Scientist: The target is the quinol monooxygenase YgiN: MSRYGMNVKFTAQPGQREALADILLEAAELARPDRDCELYIVHVSDTEPDTIWVNEVWSSKDAHDAALALEETRASIQRAMPLIAGVEAISLLPLGGKGL

The starting antibody Fv, numbered sequentially along each chain, is: VH: EVQLVESGGGLVQPGGSLRLSCAASGFTSDVFNMHWVRQAPGKGLEWVAGILALFRLIYYADSVKGRFTISADTSKNTAYLQMNSLRAEDTAVYYCARPNESGMYYFLYWGQGTLVTVSS VL: DIQMTQSPSSLSASVGDRVTITCRASQFVFNSNFAWYQQKPGKAPKLLIYGASNLQSGVPSRFSGSGSGTDFTLTISSLQPEDFATYYCQQGNVMPWTFGQGTKVEIK

Predicted structure:
């Protein structure tokens, strides 16, 4: 089974980037005990004041999908949704690299 | 270019079932954000159901909860609306619709619509 | 649920007239979650304005949107014959997504 990568660009509602980032960082903490989540990094853009980037690596797409079904993950998503103005995501095939 | 094509409409008796499909093409993002919006003859627009596959979120209008099921096969870029226990008031043109790649809350792309008629 | 109330329900105007359609939401709506659509008979709706005030590509500049919060306005600065249509506002702020009841614009 191949690893599954994802780069996600969030655009926050005006004035809400910090609140959205806090929720995403909580999601990163929820993923810590999941050995199938190999990387989950939350970035803010230094040039676009409403933009957050999340980089993820999972042991498989099925592992990523299973994590989304967890009740705590779904609760975090529900709290985040009002703060999100837009989202773009690209699926990737990780080859490896430092940090993995 | 993004295209949305609905199919599966037709005439059905009350209590019957239909399954609508919305085939999408031209998307590059894995955010599969698809909605069904219906319009009864001579009436306005009514949002029916939506799926945001990235977050595994599924939503329904109260008028269809428990009777309709939205689903997606993202490998085929296709959304479905399974409609059970159909009633006369479900008669409408059903559109599939979605935002652009980055949008979430409004509908840039629309299919041509598929007519569902529920009558004896 | 957020109720979206358009005014007027219908209007008749002459070519060249300035037309104003209002939409009132029953609760706060972020501008990014608000849109206006045009629908001609037998056709799917067409997005005119997204984010309350942003003109969609390919839409004539005579269309504009304004407002925020609970009060939004669509303006057609100089009505043209091809603007005969029904116009809908829409919010995506709180599920369920809701549309206004529509405003039918007829050319006199």
């Amino acid at each position: 089974m191949s690893r599954y990568g994802m780069n996600v660009k969030f655009t926050a509602q005006p004035g809400q980037r910090e609140a959205l980032a806090d929720i995403l960082l909580e999601a990163a903490e929820l993923a810590r005990p999941d050995r199938d989540c190999e990387l989950y990094i939350v970035h803010v853009s230094d040039t676009e004041p409403d933009t957050i980037w999340v980089n993820e690596v999972w042991s498989s797409k099925d592992a990523h999908d299973a994590a989304l079904a967890l009740e705590e993950t779904r609760a975090s998503i529900q709290r985040a949704m009002p703060l999100i103005a837009g989202v773009e995501a690209i699926s990737l095939l990780p080859l490896g690299g430092k940090g993995l | 270019e993004v295209q949305l094509v609905e199919s599966g409409g037709g005439l059905v008796q009350p209590g019957g079932s239909l399954r609508l499909s919305c085939a999408a093409s031209g998307f590059t993002s894995d955010v599969f954000n698809m909605h069904w919006v219906r319009q009864a003859p001579g009436k306005g627009l009514e949002w029916v159901a939506g799926i945001l596959a990235l977050f595994r979120l599924i939503y329904y209008a109260d008028s269809v909860k428990g009777r309709f099921t939205i689903s997606a096969d993202t490998s085929k870029n296709t959304a479905y609306l399974q409609m059970n226990s159909l009633r006369a008031e479900d008669t409408a043109v059903y559109y599939c619709a979605r935002p652009n790649e980055s949008g979430m809350y409004y509908f840039l792309y629309w299919g041509q619509g598929t007519l569902v008629t529920v009558s004896s | 649920d957020i109720q979206m109330t358009q005014s007027p329900s219908s209007l008749s105007a002459s070519v060249g007239d300035r037309v104003t359609i209002t939409c009132r939401a029953s609760q706060f709506v972020f501008n990014s979650n608000f849109a206006w659509y045009q629908q001609k008979p037998g056709k799917a709706p067409k997005l005119l304005i997204y984010g309350a005030s942003n003109l969609q590509s390919g839409v004539p500049s005579r269309f504009s949107g304004s407002g925020s919060g609970t009060d939004f306005t669509l303006t057609i600065s100089s009505l043209q014959p091809e603007d005969f249509a029904t116009y809908y506002c829409q919010q995506g702020n709180v599920m369920p997504w809701t549309f206004g009841q529509g405003t039918k614009v007829e050319i006199k």

Colleague: All structures and outcomes here are computed predictions, with no experimental check.

Scientist: What does VH S29→G + VL N33→T do?

Colleague: VH S29 in CDR-H1 hydrogen-bonds to target A89's backbone, and VL N33 in CDR-L1 to target Q13. The mutant scores about level, so the starting design remains the reference. Both bonds go, but the pose shifts and CDR-H2 gains contacts, which may compensate.

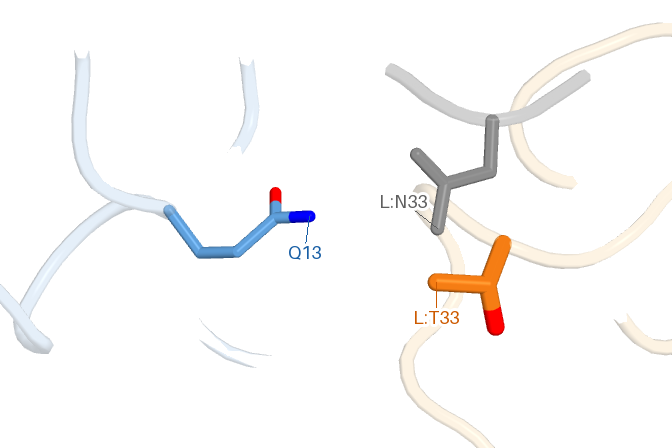
VL N33→T beside target Q13, with the old side chain gray, the new one orange and target residues blue. Each close-up shows one of several predicted models, with close polar atoms joined by dashes; the text goes by what most predictions agree on, which may be fewer bonds.

Scientist: And VH F55→S + VH S102→F + VL S32→N?

Colleague: VH F55 in CDR-H2 rests against target F10 and I77. VH S102 in CDR-H3 pairs backbones with target V87 and touches E88, while VL S32 hydrogen-bonds to target Q13. The calculation strongly disfavors this mutant. It yields no reliable pose, so lost aromatic packing and crowding at the target strand are only guesses.

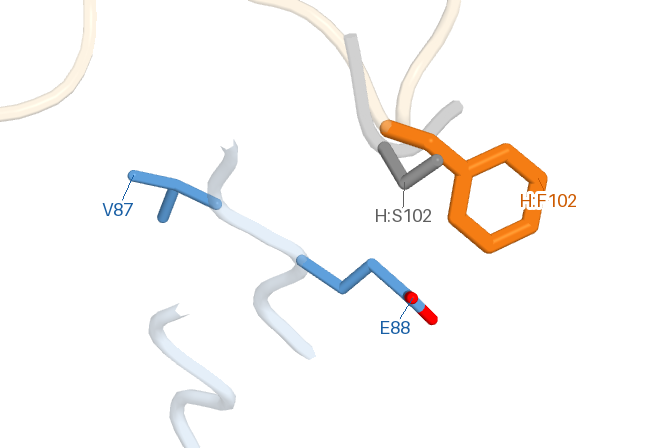
VH S102→F near target V87 and E88.

Scientist: What about VH R56→Q + VH S102→T + VL F30→Y?

Colleague: VH R56 forms a salt bridge with target D65 and touches L68, but lies near the positive K61. VH S102 meets the target strand, and VL F30 touches target Q13. This mutant outperforms in silico and becomes the reference. VH Q56 hydrogen-bonds to target D65's backbone and to R74. VH T102 keeps target E88 but loses the backbone pairing, and VL Y30 keeps target Q13. Relieving charge repulsion may help, though no mutation is tested alone.

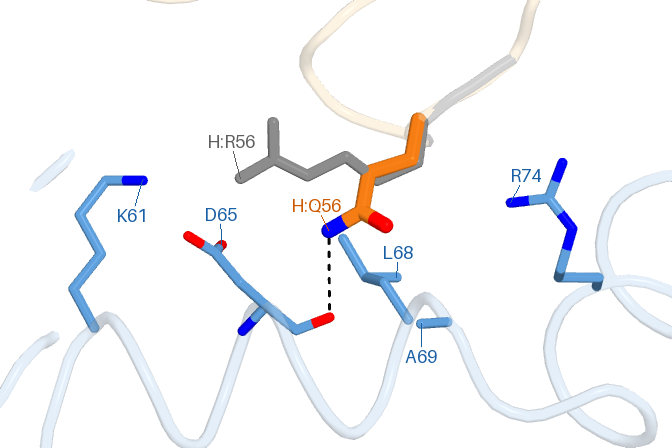
VH R56→Q among target K61, D65, L68 and R74.

Scientist: How does VH Y59→L + VH M104→T fare?

Colleague: VH Y59 hydrogen-bonds to target Q78, and VH M104 lies against target M81, I84, G86 and V87. Binding is predicted to be weaker. VH L59 only grazes target Q78, and VH T104 target A85. Leucine lacks the hydroxyl, and threonine is probably too short for that hydrophobic patch.

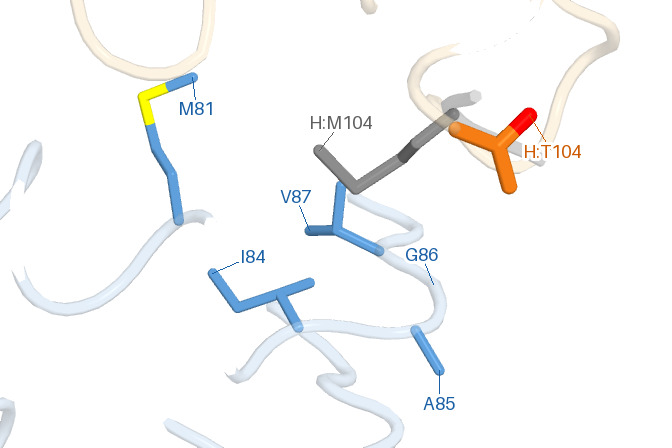
VH M104→T near target M81, I84 and V87.

Scientist: Suppose we take VH S29→T + VH Y59→L?

Colleague: VH S29 now just brushes target A89, while VH Y59 bonds to target Q78. The result is inferior by the score. Neither replacement holds a contact, and VH V31 leaves target V87 and E88. The recurring loss of tyrosine suggests its bond matters.

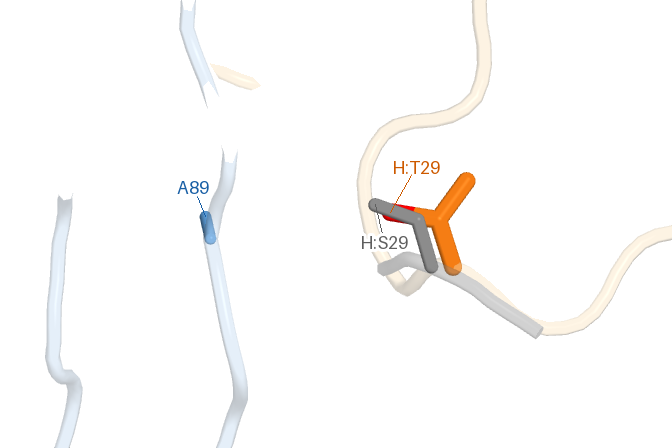
VH S29→T beside target A89.

Scientist: And VH Y59→G + VL S32→Q?

Colleague: The original side chains hydrogen-bond to target Q78 and Q13, respectively. The mutant underperforms in silico. VH G59 makes no lasting contact, and VL Q32 lies against target A85 instead. Either missing bond could explain the decline.

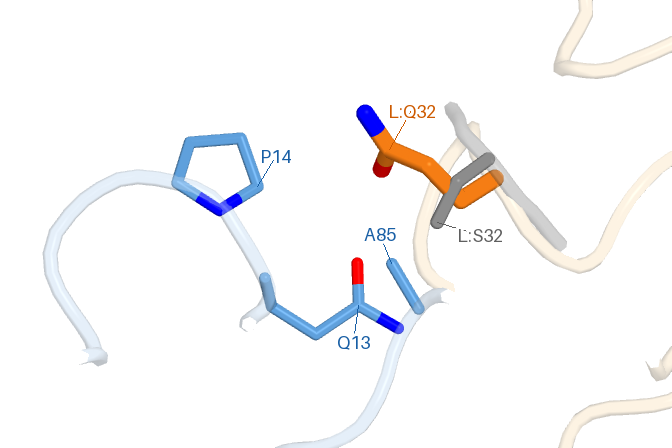
VL S32→Q near target Q13 and A85.

Scientist: What happens with VH S29→Q + VH Y105→D + VL Y30→V?

Colleague: VH S29 skims target A89, and VL Y30 touches target Q13. VH Y105 in CDR-H3 hydrogen-bonds to the backbone of target M81 and I84, and covers I84 and A85. Predicted binding is far weaker, with no dependable pose. Aspartate cannot donate hydrogen bonds to backbone carbonyls, which may contribute, but the mutant also sheds aromatic surface in both chains.

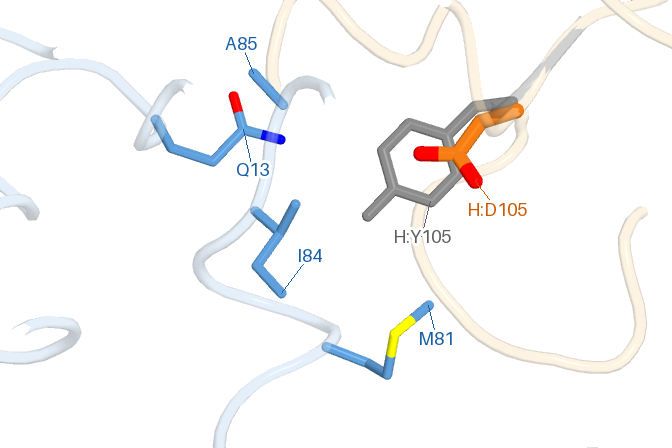
VH Y105→D, laid onto the reference pose, near target M81, I84 and A85.

Scientist: What of VH F55→L + VH L57→F, which moves the ring along CDR-H2?

Colleague: VH F55 contacts target F10, I77, M81 and V87, and VH L57 meets target I77 and M81. The swap is disfavored by the calculation. VH L55 retains only target I77, while VH F57 adds target Q78. A ring at VH 57 apparently cannot replace one that reaches F10 in the target's strand.

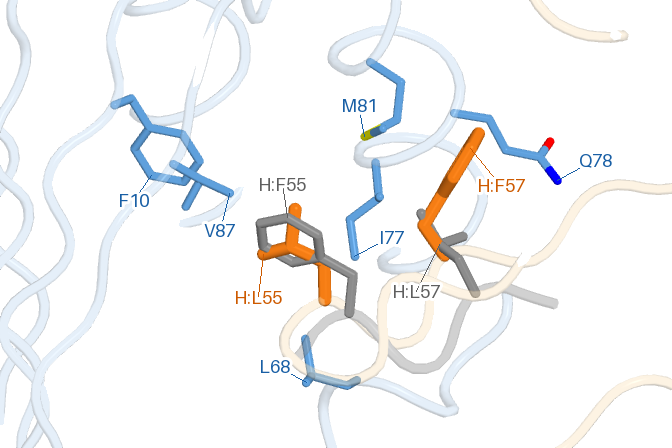
VH F55→L + VH L57→F around target F10, I77, Q78 and M81.

Scientist: How about VH Y105→H + VL V94→F?

Colleague: VH Y105 bonds to the target backbone at M81 and I84, while VL V94 in CDR-L3 has no stable contact. This mutant is predicted to bind more tightly and takes over as the reference. VH H105 keeps the bond to target I84, VL F94 reaches target P82, and VH T102 regains backbone pairing with target V87. Histidine can still donate a hydrogen bond and rings pack well against proline, so either mutation could contribute.

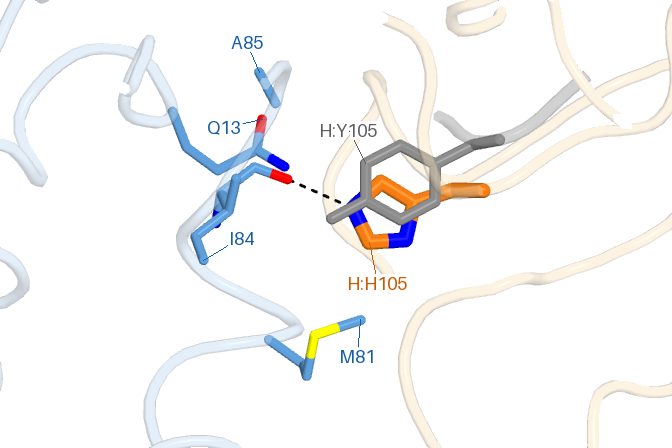
VH Y105→H near target M81, I84 and A85.

Scientist: And VH M104→S + VL S32→N?

Colleague: VH M104 covers target M81, I84 and V87, and VL S32 bonds to target Q13. By the score, the mutant is inferior. VL N32 preserves its bond, but VH S104 only brushes target A85, making lost hydrophobic packing the likelier cause.

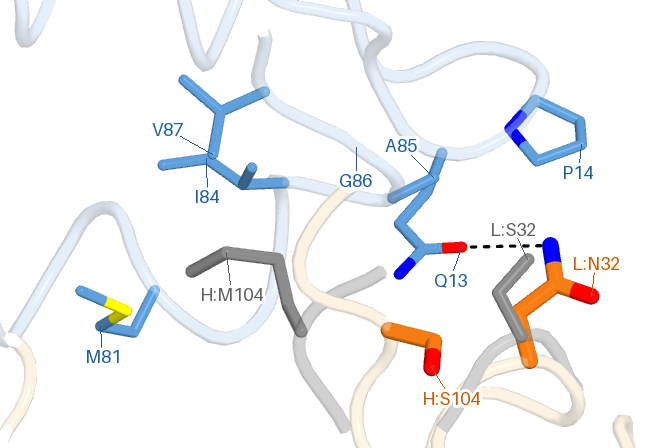
VH M104→S + VL S32→N near target Q13, M81, I84 and V87.

Scientist: What does VH L54→Q + VH F55→I + VL N33→D give?

Colleague: VH L54 touches target V87 and A89, and VH F55 target F10 and I77. VL N33 hydrogen-bonds to target Q13 and P82's backbone. The mutant underperforms by a wide margin in silico. VH Q54 shifts to target M6, VH I55 merely grazes target L68 and I77, and VL D33 keeps only target Q13. Poorer hydrophobic packing and a missing donor probably add up.

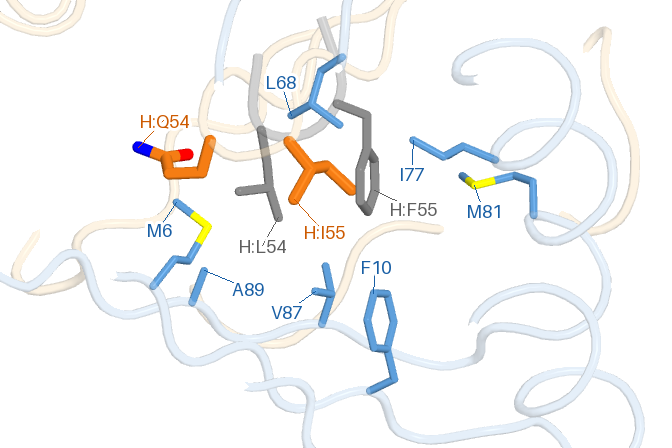
VH L54→Q + VH F55→I among target M6, F10, I77 and V87.

Scientist: And VH L54→M + VH M104→R + VL N93→T?

Colleague: VH L54 meets target V87 and A89, VH M104 covers its hydrophobic patch, and VL N93 skims target P82. Weaker binding is predicted. VH M54 contacts target M6 and A89, and VL T93 settles against target P82, but VH R104 only brushes target T11, A85 and G86. Arginine is long, but its charge probably suits the patch poorly.

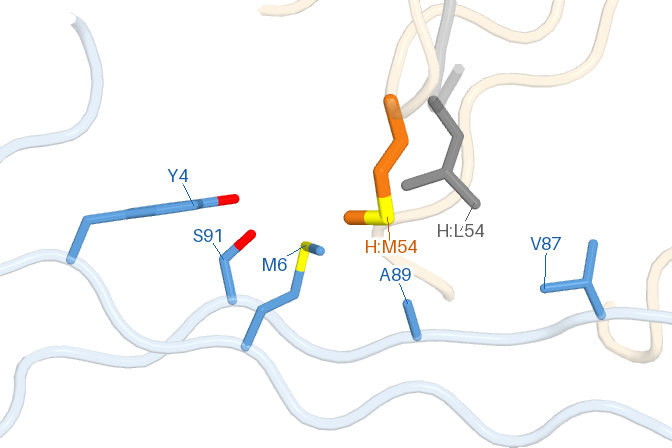
VH L54→M near target M6, V87 and A89.

Scientist: How does VH L57→V + VH T102→S compare?

Colleague: VH L57 lies along target helix residues R74, I77 and M81, while VH T102 engages target V87 and E88. The calculation disfavors the mutant. VH S102 preserves those contacts, but VH V57 hardly reaches target I77, and VH F55 loses it. Valine seems too short.

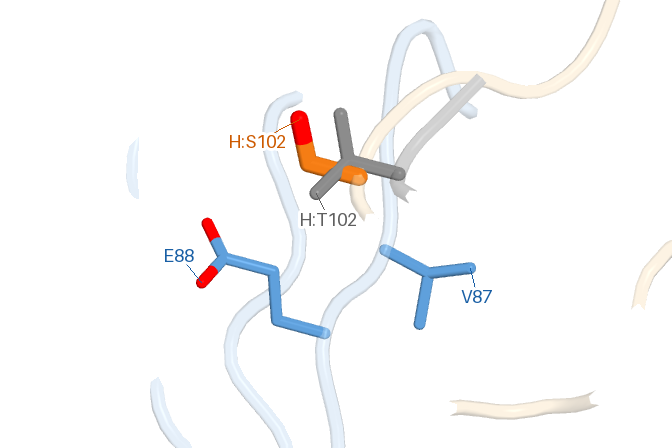
VH T102→S beside target V87 and E88.

Scientist: What about VH Q56→N + VL N33→H?

Colleague: VH Q56 hydrogen-bonds to target D65 and touches L68, and VL N33 bonds to target Q13 and P82. This mutant is far inferior by the score. VL H33 maintains both bonds, whereas VH N56 contacts target L68 and R74 but loses D65. The shorter amide may fall short, though histidine could share the blame.

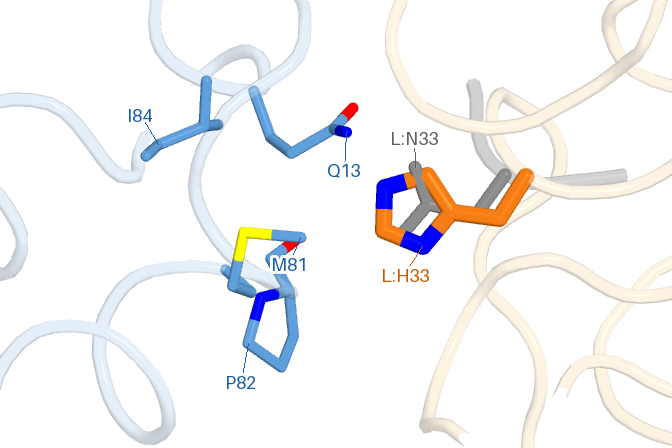
VL N33→H near target Q13 and P82.

Scientist: And VL N31→D + VL S32→N?

Colleague: VL N31 has no persistent target contact, and VL S32 bonds to target Q13. The calculation favors this mutant, which becomes the reference. VL N32 keeps the bond and also packs against target Q13, while VH Q56 gains a backbone bond to target R74. The snugger fit may help, although VL S32→N also appears in losing mutants. VL D31 makes no steady contact, so its role is unexplained.

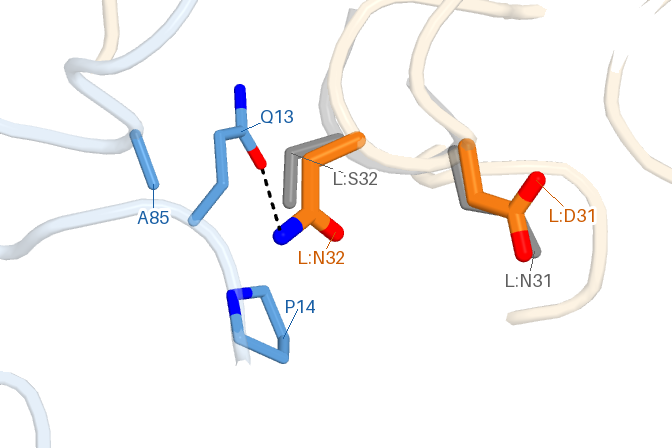
VL N31→D + VL S32→N near target Q13, P14 and A85.

Scientist: What comes of VH Q56→E + VL N93→V?

Colleague: VH Q56 bonds to target D65 and R74 and touches L68, while VL N93 grazes target P82. The mutant is predicted to bind much more weakly. VL V93 makes the same faint contact, but VH E56 loses the bond to target D65 and puts a negative charge beside it. Repulsion is the likely cause.

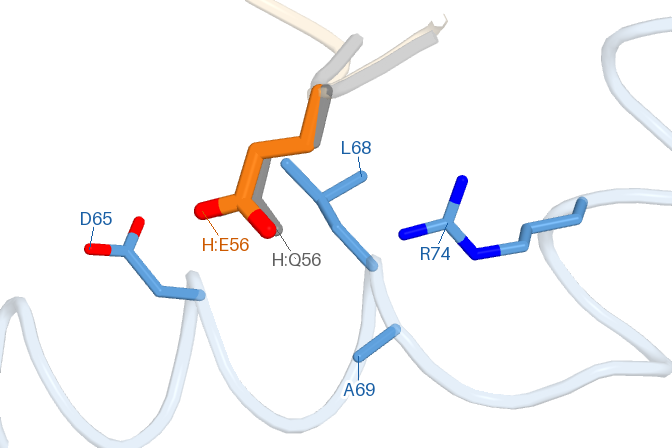
VH Q56→E among target D65, L68 and R74.

Scientist: Which design is best overall?

Colleague: The one carrying VH R56→Q + VH S102→T + VH Y105→H + VL F30→Y + VL N31→D + VL S32→N + VL V94→F. It far outperforms the start in silico, with moderate confidence in the predicted interface: VH: EVQLVESGGGLVQPGGSLRLSCAASGFTSDVFNMHWVRQAPGKGLEWVAGILALFQLIYYADSVKGRFTISADTSKNTAYLQMNSLRAEDTAVYYCARPNETGMHYFLYWGQGTLVTVSS VL: DIQMTQSPSSLSASVGDRVTITCRASQFVYDNNFAWYQQKPGKAPKLLIYGASNLQSGVPSRFSGSGSGTDFTLTISSLQPEDFATYYCQQGNFMPWTFGQGTKVEIK

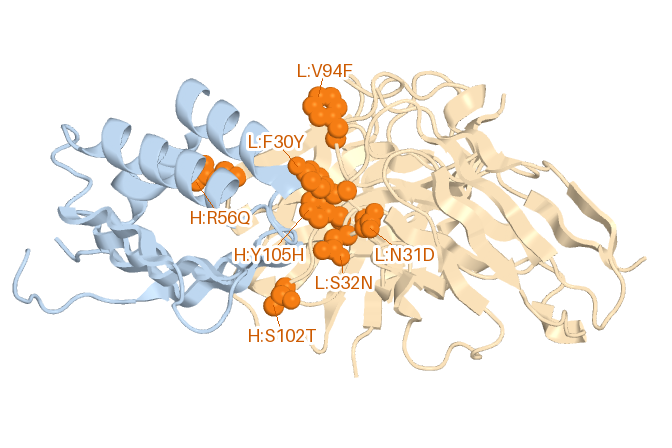
The final complex, with the target pale blue, the binder pale orange and side chains that differ from the start as orange spheres.

Scientist: So what does this target want from a binder?

Colleague: The predictions favor hydrophobic cover over target F10, I77, M81, I84 and V87, supplied by phenylalanine at VH 55, leucines at VH 54 and 57, and methionine at VH 104. Around that, they favor glutamine at VH 56 for target D65, tyrosine at VH 59 for target Q78, and a small residue at VH 102 beside the target strand. Histidine at VH 105 bonds to the target backbone, while VL Y30, N32 and N33 surround target Q13.

They disfavor short or charged replacements for VH M104, removing the ring at VH 55 or 59, and a shorter or acidic side chain at VH 56. Since every mutant combines mutations, each preference remains an inference.